# Side-chain replacements in a nanobody against a HEAT repeat protein

The target was a HEAT repeat domain-containing protein from Exiguobacterium.

Target sequence: MDIREVLSGGDLRSIGHVDAVVAYVGNDPDRFSELMTGLTDDRPVVRMRSADAMEKVTRRHPKLLRAHQASLFEQLQIATQQEVRWHLAQLMPRMTWTEEEASGIVHVLTDWIDTETSAIVIVNALQAMFDLSAVHPRFHDELKALLESQLETGSPAVKSRSKKLLQKL

Starting nanobody, numbered sequentially along the chain: QVQLVESGGGLVQPGGSLRLSCVDSRSLDEYEISNWYRQAPGKERELVAALYLSDVAEYADSVKGRFTISRDNAKNTVYLQMRDLKPEDTAVYYCNLQPDDEDEESPWGQGTQVTVSS

Folding the sequences together gives this model.
């Protein structure tokens, strides 16, 4: 299977193509590395479908991410496409980070929360920060203050997620 | 409840143009994908255009180069600009907005009729 060409497919909303790629990659590190190259494809549809497939694969096989932590953090810092951003946010808590690395991730996610217009990106950034704070408690107070701010200024979806996360802190 | 309203349909001659509108009560930023479907009499509903949140657009082969999907987030409106219309484009056109959550129900509009005939 040529992963990037399958993900570029001619069908509108090729959800079945993503599911086929997820099944093909499975738990295979070489195939996962091939999938990862889609994050930098020149075609926006390939980038977003690669991120979606990576998120689905790593629900069951998060250890596949270990070889790519530095690259994924680099992608988090430079990504501008909203579909890529929210899937990358979902991936971050599936890896083990040092305190310094986690601080860098939190900085990027906090910037997105301040600058993004997409409720989907903001909700996933908040969820990622919440999941990271469970392993890195130093971010607890910063996250709490941020969630409280979102209750005042956030969209309905952001307010709803912020309320749920505050209740669990 | 979510309320979608399609408009802009009508009777047009071959080669003519129409712009369809879909207005939603919720912000378009809450949906992953904005879609236009069409259904001709006796046929299954088919996807004709999709606009992703990042403004990536995709089209069915039958409408490429003739149709353009776009949106205005301030008006919560999705558009389908149709040019060079053909009798084969005659259908009821439906707007459909998809959230990122696969379990969340995707709202449908009531549809707007487009008829292309001389």
């Amino acid at each position: 299977m040529d992963i990037r060409e399958v993900l570029s497919g001619g069908d509108l909303r090729s959800i079945g193509h993503v599911d086929a790629v997820v099944a093909y990659v499975g738990n295979d590190p070489d195939r996962f590395s091939e999938l990862m190259t889609g994050l930098t494809d020149d075609r926006p549809v390939v980038r977003m479908r690669s991120a979606d497939a990576m998120e689905k694969v790593t629900r069951r096989h998060p250890k596949l991410l270990r070889a790519h932590q530095a690259s994924l953090f680099e992608q988090l810092q430079i990504a501008t496409q909203q579909e890529v951003r929210w899937h990358l946010a979902q991936l971050m808590p599936r890896m083990t980070w040092t305190e310094e690395e986690a601080s860098g991730i939190v900085h990027v996610l906090t910037d997105w929360i301040d600058t993004e217009t997409s409720a989907i990106v903001i909700v996933n950034a908040l969820q990622a920060m919440f999941d990271l704070s469970a392993v890195h408690p130093r971010f607890h107070d910063e996250l709490k203050a941020l969630l409280e701010s979102q209750l005042e200024t956030g969209s309905p979806a952001v307010k709803s997620r912020s309320k749920k996360l505050l209740q669990k802190l | 409840q979510v309320q979608l309203v399609e408009s802009g349909g009508g009777l047009v001659q071959p080669g003519g143009s129409l712009r369809l509108s879909c207005v939603d009560s919720r912000s378009l930023d809450e949906y992953e994908i904005s879609n236009w479907y069409r259904q001709a009499p006796g046929k299954e509903r088919e996807l004709v255009a999709a606009l992703y949140l990042s403004d990536v657009a995709e089209y069915a082969d039958s409408v490429k180069g003739r149709f353009t999907i776009s949106r205005d987030n301030a008006k919560n409106t999705v558009y389908l600009q149709m040019r060079d219309l053909k009798p084969e484009d005659t259908a009821v056109y439906y707007c459909n907005l998809q959230p990122d959550d696969e379990d969340e129900e995707s709202p449908w509009g009531q549809g707007t009729q487009v008829t292309v005939s001389s």

All structures and binding effects described here were computed, not measured.

## Trial 1

Replacing the binder's glutamate 32 with isoleucine tightened its predicted grip on the target. Glu32, in the CDR1 loop, had rested against the target's Trp86. Ile32 kept that contact and also reached the target's Ile120. A branched hydrocarbon probably suited these two nonpolar neighbors better than a carboxylate did. This variant became the running best.

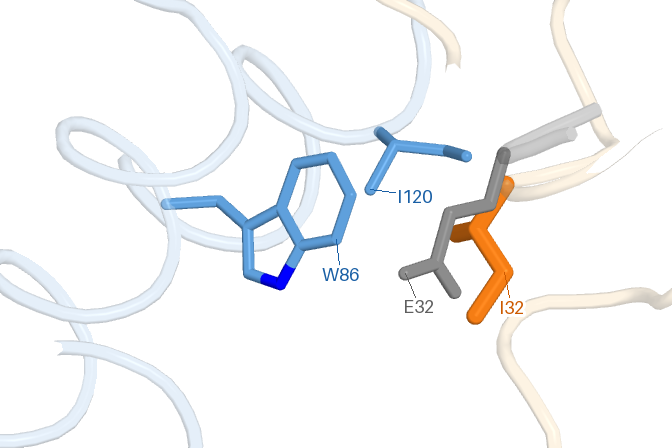
Glutamate 32 to isoleucine beside the target's Trp86 and Ile120, with the old side chain gray, the new one orange and target residues blue. These views use one predicted model apiece and draw its polar contacts as dashes; the text counts only contacts that most of the models share.

## Trial 2

With aspartate 29 changed to glutamine, the binder was predicted to underperform the running best. Asp29, in CDR1, had only grazed the target's Thr117, Ala119 and Ile120, whereas the longer, neutral Gln29 settled against Thr117. That firmer contact did not explain the setback, and the replacement was not kept.

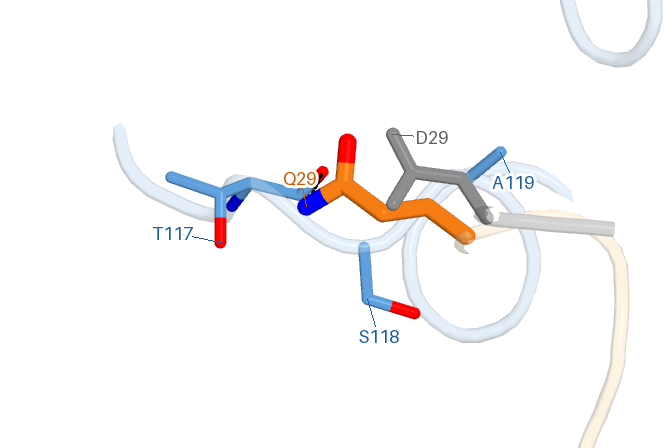
Aspartate 29 to glutamine, with the target's Thr117, Ser118 and Ala119.

## Trial 3

A variant combining aspartate 29 to glutamine, glutamate 30 to aspartate and aspartate 100 to tyrosine was predicted to bind more tightly than the running best.

In CDR3, Asp100 had leaned on the target's Ile120. Tyr100 lay against both Trp86 and Ile120 and hydrogen-bonded to the target's Gln90 and Asn124, a natural fit for an aromatic ring with a polar tip. In CDR1, Gln29 now hydrogen-bonded to the target's Thr117, while shortening residue 30 exchanged packing on the target's Ala157 for faint contact with Ala119 and Ile120.

Elsewhere, the binder's Ile32 lost the target's Ile120, its Glu58 lost Leu12, and its Glu102 lost a salt bridge to the target's Arg59. The trial could not divide the credit among the three replacements, and all were carried forward.

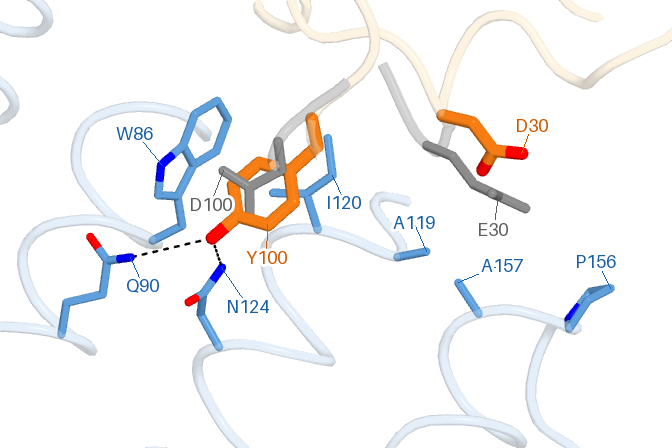
Aspartate 100 to tyrosine and glutamate 30 to aspartate, with target residues including Trp86, Gln90, Ile120, Asn124 and Ala157.

## Trial 4

Alanine 57 to threonine neither tightened nor loosened the modelled grip. This CDR2 position had no lasting contact with the target in either form, so the added hydroxyl and methyl groups presumably had little to engage. Ala57 stayed.

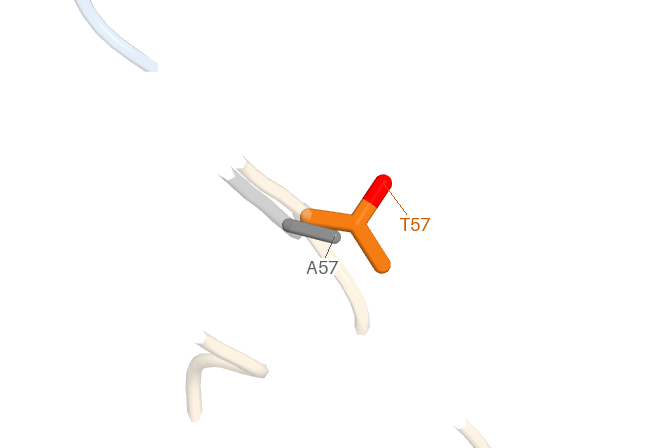
Alanine 57 to threonine, with no target residue near enough to draw.

## Trial 5

With isoleucine 33 changed to valine, the binder outperformed the running best in the predictions. Neither side chain at this CDR1 position touched the target consistently, but the binder's Leu53 gained packing against the target's Ser118. Removing a methylene group may have let the neighboring loops settle differently, an indirect effect. Val33 joined the running best.

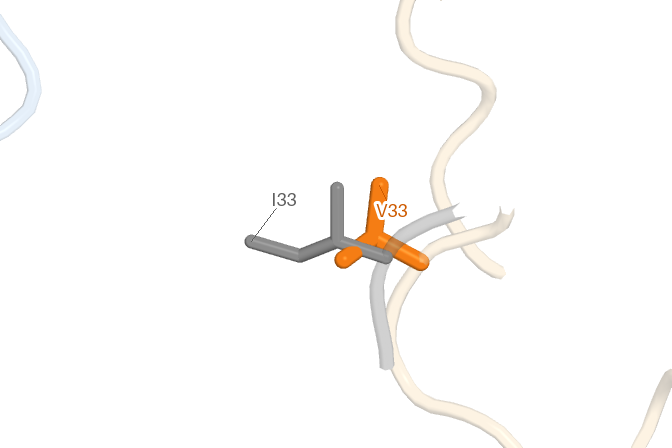
Isoleucine 33 to valine, with no target residue within drawing range.

## Trial 6

The serine 54 to histidine variant was expected to bind far less tightly than the running best. Ser54, in CDR2, had hydrogen-bonded to the target's Glu83 through both backbone and side chain. The histidine variant could not be placed reliably on the target, so its contacts were unknown. A bulky imidazole plausibly could not fit where a small hydroxyl had met the carboxylate. Ser54 was retained.

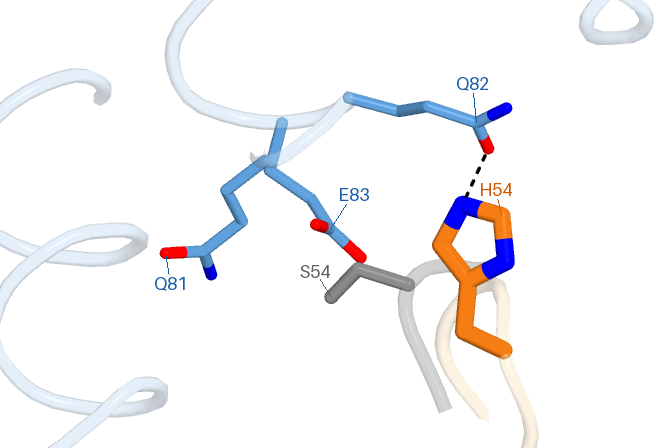
Serine 54 to histidine, with the target's Gln81, Gln82 and Glu83.

## Trial 7

Together, isoleucine 32 to tryptophan, tyrosine 59 to serine and tyrosine 100 to methionine greatly loosened the predicted grip. Trp32 still rested on the target's Trp86, and Ser59, in CDR2, skimmed the target's Leu12 as tyrosine had. Met100 kept the target's Ile120 but gave up Trp86 and the hydrogen bonds to Gln90 and Asn124.

A new hydrogen bond from the binder's Tyr37 to the target's Arg13 did not rescue the variant. Losing the ring and hydroxyl at 100 was a likely cause, though the other replacements could have contributed. None was kept.

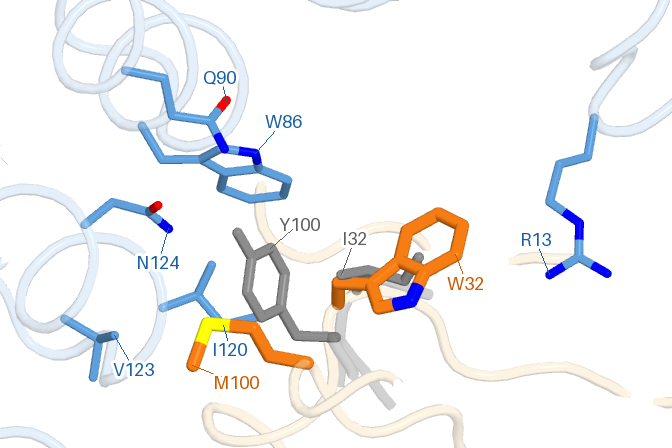
Tyrosine 100 to methionine and isoleucine 32 to tryptophan, with target residues including Trp86, Gln90, Ile120 and Asn124.

## Trial 8

With glutamine 29 to leucine, aspartate 30 to glutamate and tyrosine 100 to methionine, the binder was predicted to fall far behind the running best. Leu29, lacking a polar side chain, lost the hydrogen bond to the target's Thr117 and merely brushed residues 117 to 120. Glu30 regained the target's Ala157, Met100 again held only Ile120, and the binder's Val56 lost contact with the target's Val45.

Two hydrogen-bonding side chains had become nonpolar, which probably mattered, although their effects could not be separated. The set was discarded.

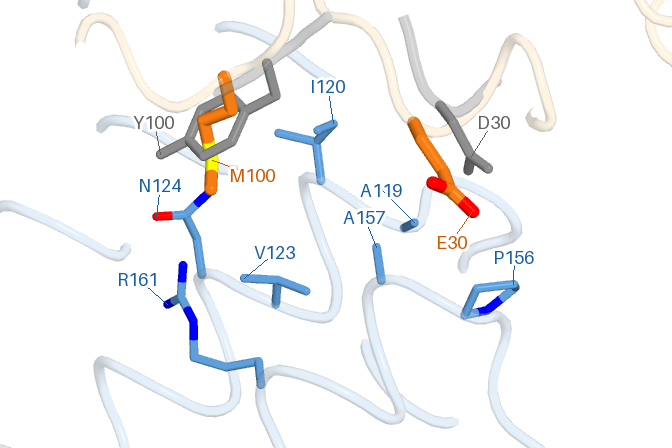
Tyrosine 100 to methionine and aspartate 30 to glutamate, with target residues including Ile120, Asn124 and Ala157.

## Trial 9

The variant carrying glutamate 58 to tryptophan, tyrosine 59 to valine and tyrosine 100 to leucine had much weaker predicted binding than the running best. Glu58, in CDR2, had lain against the target's Val45 and formed a salt bridge with Arg49, while Tyr59 had only skimmed Leu12.

No dependable bound arrangement emerged. Still, tryptophan could not supply the negative charge at 58, nor leucine the hydroxyl at 100, so two separate anchors may have been weakened at once. The running best stood.

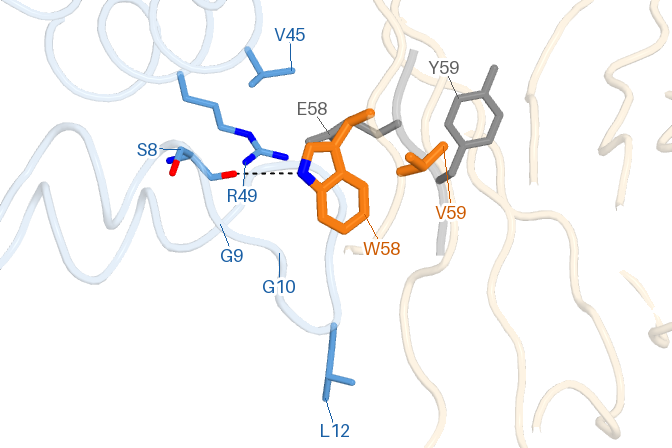
Glutamate 58 to tryptophan and tyrosine 59 to valine, with target residues including Leu12, Val45 and Arg49.

## Trial 10

Aspartate 30 to asparagine, leucine 53 to methionine and tyrosine 59 to histidine together slackened the computed grip sharply. Leu53, in CDR2, had nestled among the target's Gln82, Trp86, Ser118 and Ile120. Met53 preserved the backbone hydrogen bond to the target's Glu83 but packed only against Trp86 and Ile120. Asn30 made no stable contact, and His59 stayed at the fringe of the target's Leu12.

The binder also lost Gln29's hydrogen bond to Thr117, Val56's contact with Val45 and Tyr100's contact with Trp86. Branched leucine may have seated the interface better than flexible methionine, but this trial did not isolate it. All three replacements were dropped.

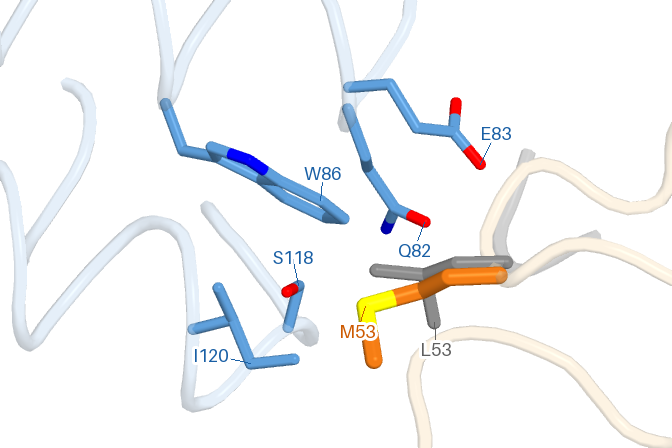
Leucine 53 to methionine, with the target's Gln82, Glu83, Trp86, Ser118 and Ile120.

## Trial 11

With tyrosine 59 changed to glutamate, the binder was predicted to perform like the running best. Both side chains made only glancing contact with the target's Leu12. Tolerance of so large a chemical change suggested that position 59 contributed little, and that the setbacks in trials 7, 9 and 10 owed more to the accompanying replacements. Tyr59 remained.

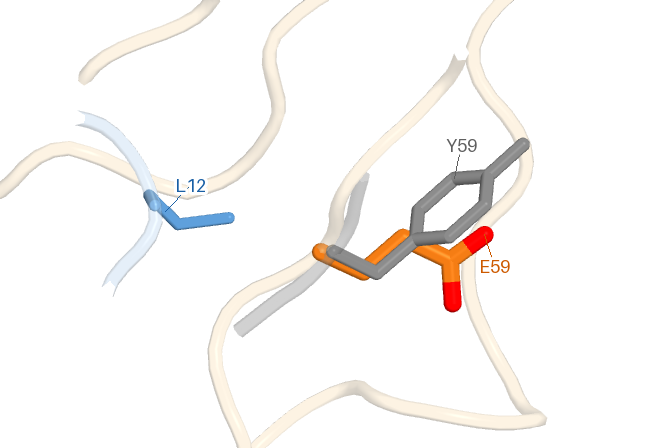
Tyrosine 59 to glutamate, with the target's Leu12.

## Trial 12

The valine 56 to proline variant was expected to bind about as tightly as the running best. At this CDR2 position, both residues packed against the target's Pro44 and Val45, so a compact nonpolar group seemed sufficient. The binder's Leu53 lost its contact with the target's Ser118 at no evident cost, casting doubt on that contact as the explanation for trial 5. Val56 stayed.

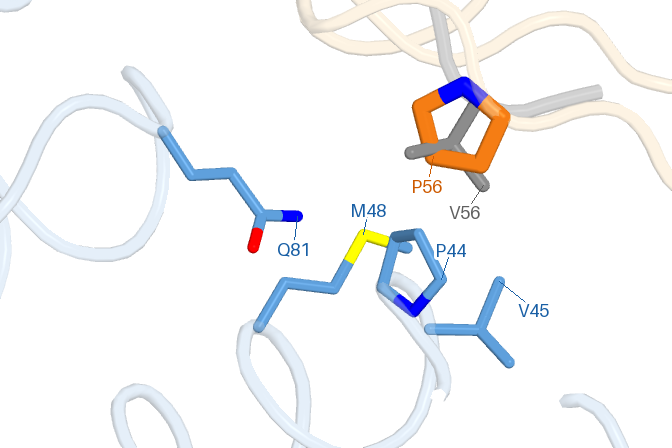
Valine 56 to proline, with the target's Pro44, Val45, Met48 and Gln81.

## Trial 13

Tyrosine 31 to glutamine, isoleucine 32 to glutamate and glutamate 58 to aspartate jointly loosened the predicted grip. Residue 31, in CDR1, only grazed the target's Ile120 before and after. Asp58 maintained the salt bridge to the target's Arg49 but packed against Leu12 instead of Val45. Glu32 put a charge back against the target's Trp86, reversing the favorable replacement of trial 1. That made it a reasonable suspect, without clearing the other two. None was adopted.

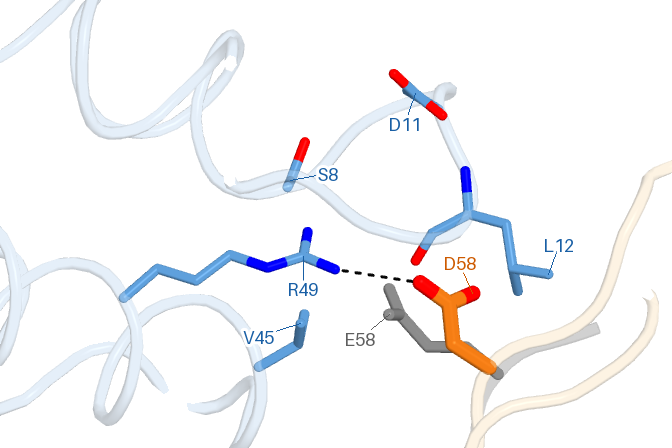
Glutamate 58 to aspartate, with target residues including Leu12, Val45 and Arg49.

## Trial 14

With tyrosine 100 changed to glycine, the binder trailed the running best in the predictions. Removing the side chain erased the packing on the target's Trp86 and the hydrogen bonds to Gln90 and Asn124, leaving only slight contact with Ile120. The binder's Ile32 regained Ile120, evidently without making up the difference. This single replacement showed that Tyr100 contributed in its own right, and the tyrosine was retained.

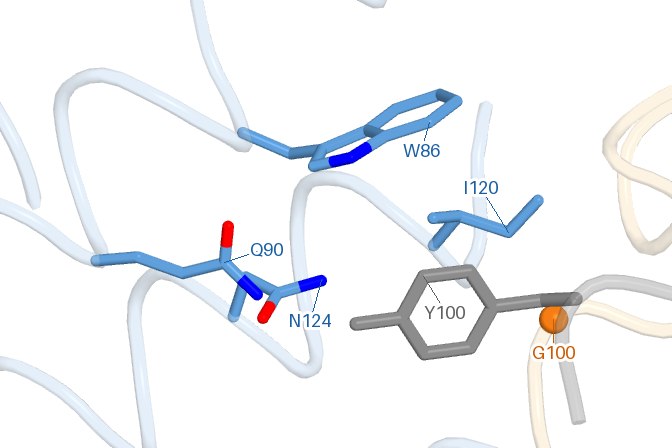
Tyrosine 100 to glycine, with the target's Trp86, Gln90, Ile120 and Asn124.

## Trial 15

The glutamate 58 to tyrosine variant was predicted to bind much less tightly than the running best. Tyr58 abandoned the target's Arg49 and Val45, instead lying against Gly10 and Leu12 and hydrogen-bonding to the Gly10 backbone. The binder's Ala50 gained the target's Leu12, while its Leu53 lost Ser118. The new contacts apparently could not substitute for a salt bridge, so Glu58 stayed.

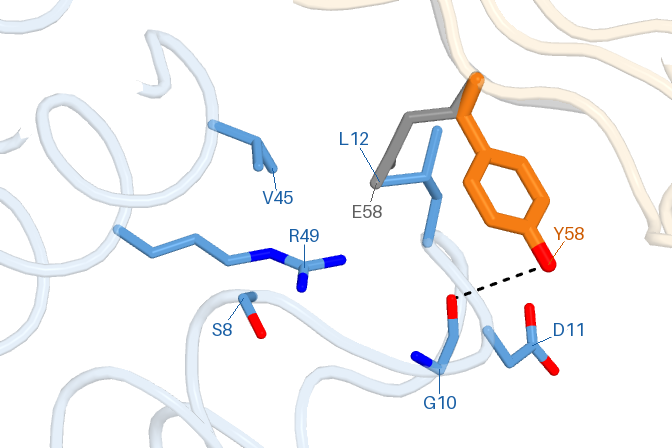
Glutamate 58 to tyrosine, with target residues including Gly10, Leu12, Val45 and Arg49.

## Trial 16

Aspartate 30 to serine weakened the modelled grip. Asp30 had lightly touched the target's Ala119 and Ile120, and Ser30 brushed only Ile120. So small a difference in contacts did not explain the result, although charge or loop shape might have mattered. Asp30 was kept.

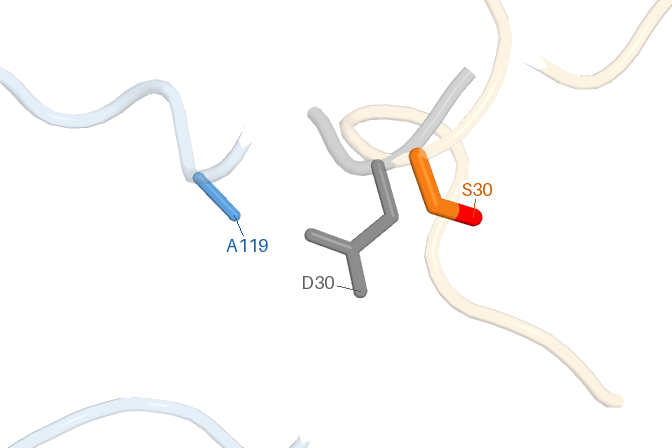
Aspartate 30 to serine, with the target's Ala119.

## The overall best design

The best design came from trial 5. It carried Gln29, Asp30, Ile32, Val33 and Tyr100 and was predicted to bind far better than the starting nanobody, with moderate confidence in the modelled interface.

Final sequence: QVQLVESGGGLVQPGGSLRLSCVDSRSLQDYIVSNWYRQAPGKERELVAALYLSDVAEYADSVKGRFTISRDNAKNTVYLQMRDLKPEDTAVYYCNLQPYDEDEESPWGQGTQVTVSS

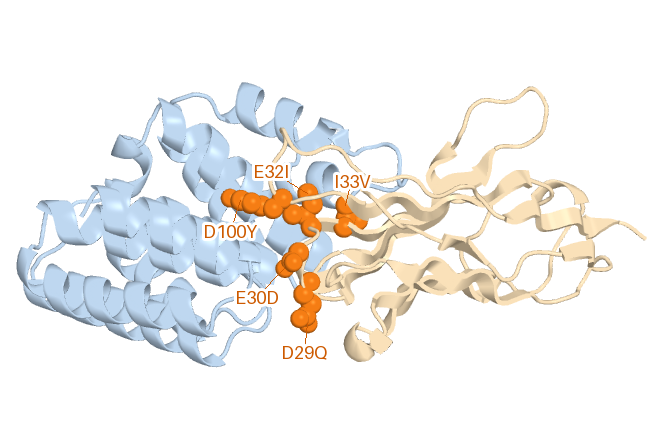
The whole final complex, with the target pale blue, the binder pale orange and side chains that differ from the start as orange spheres.

## What this target wanted from a binder

The predictions favored nonpolar packing around the target's Trp86 and Ile120, supported by well-placed polar groups. Binder Tyr100 supplied both, with its ring on that patch and hydrogen bonds to Gln90 and Asn124. Branched nonpolar side chains at binder positions 32 and 53 completed the cluster.

They also favored a small hydroxyl at binder position 54 for the target's Glu83 and a carboxylate at 58 for Arg49. Position 56 accepted valine or proline against the target's Pro44 and Val45. The binder's Leu47 and Tyr52 covered the target's Leu12 and Met48 but were never varied. Val33 helped, apparently indirectly, Asp30 was preferred to serine, and Gln29 appeared in an improved design only alongside Asp30 and Tyr100. The single replacements at 57 and 59 made little difference.

The predictions argued against histidine at 54, an aromatic in place of the acid at 58, glutamate at 32, and removing the tyrosine at 100.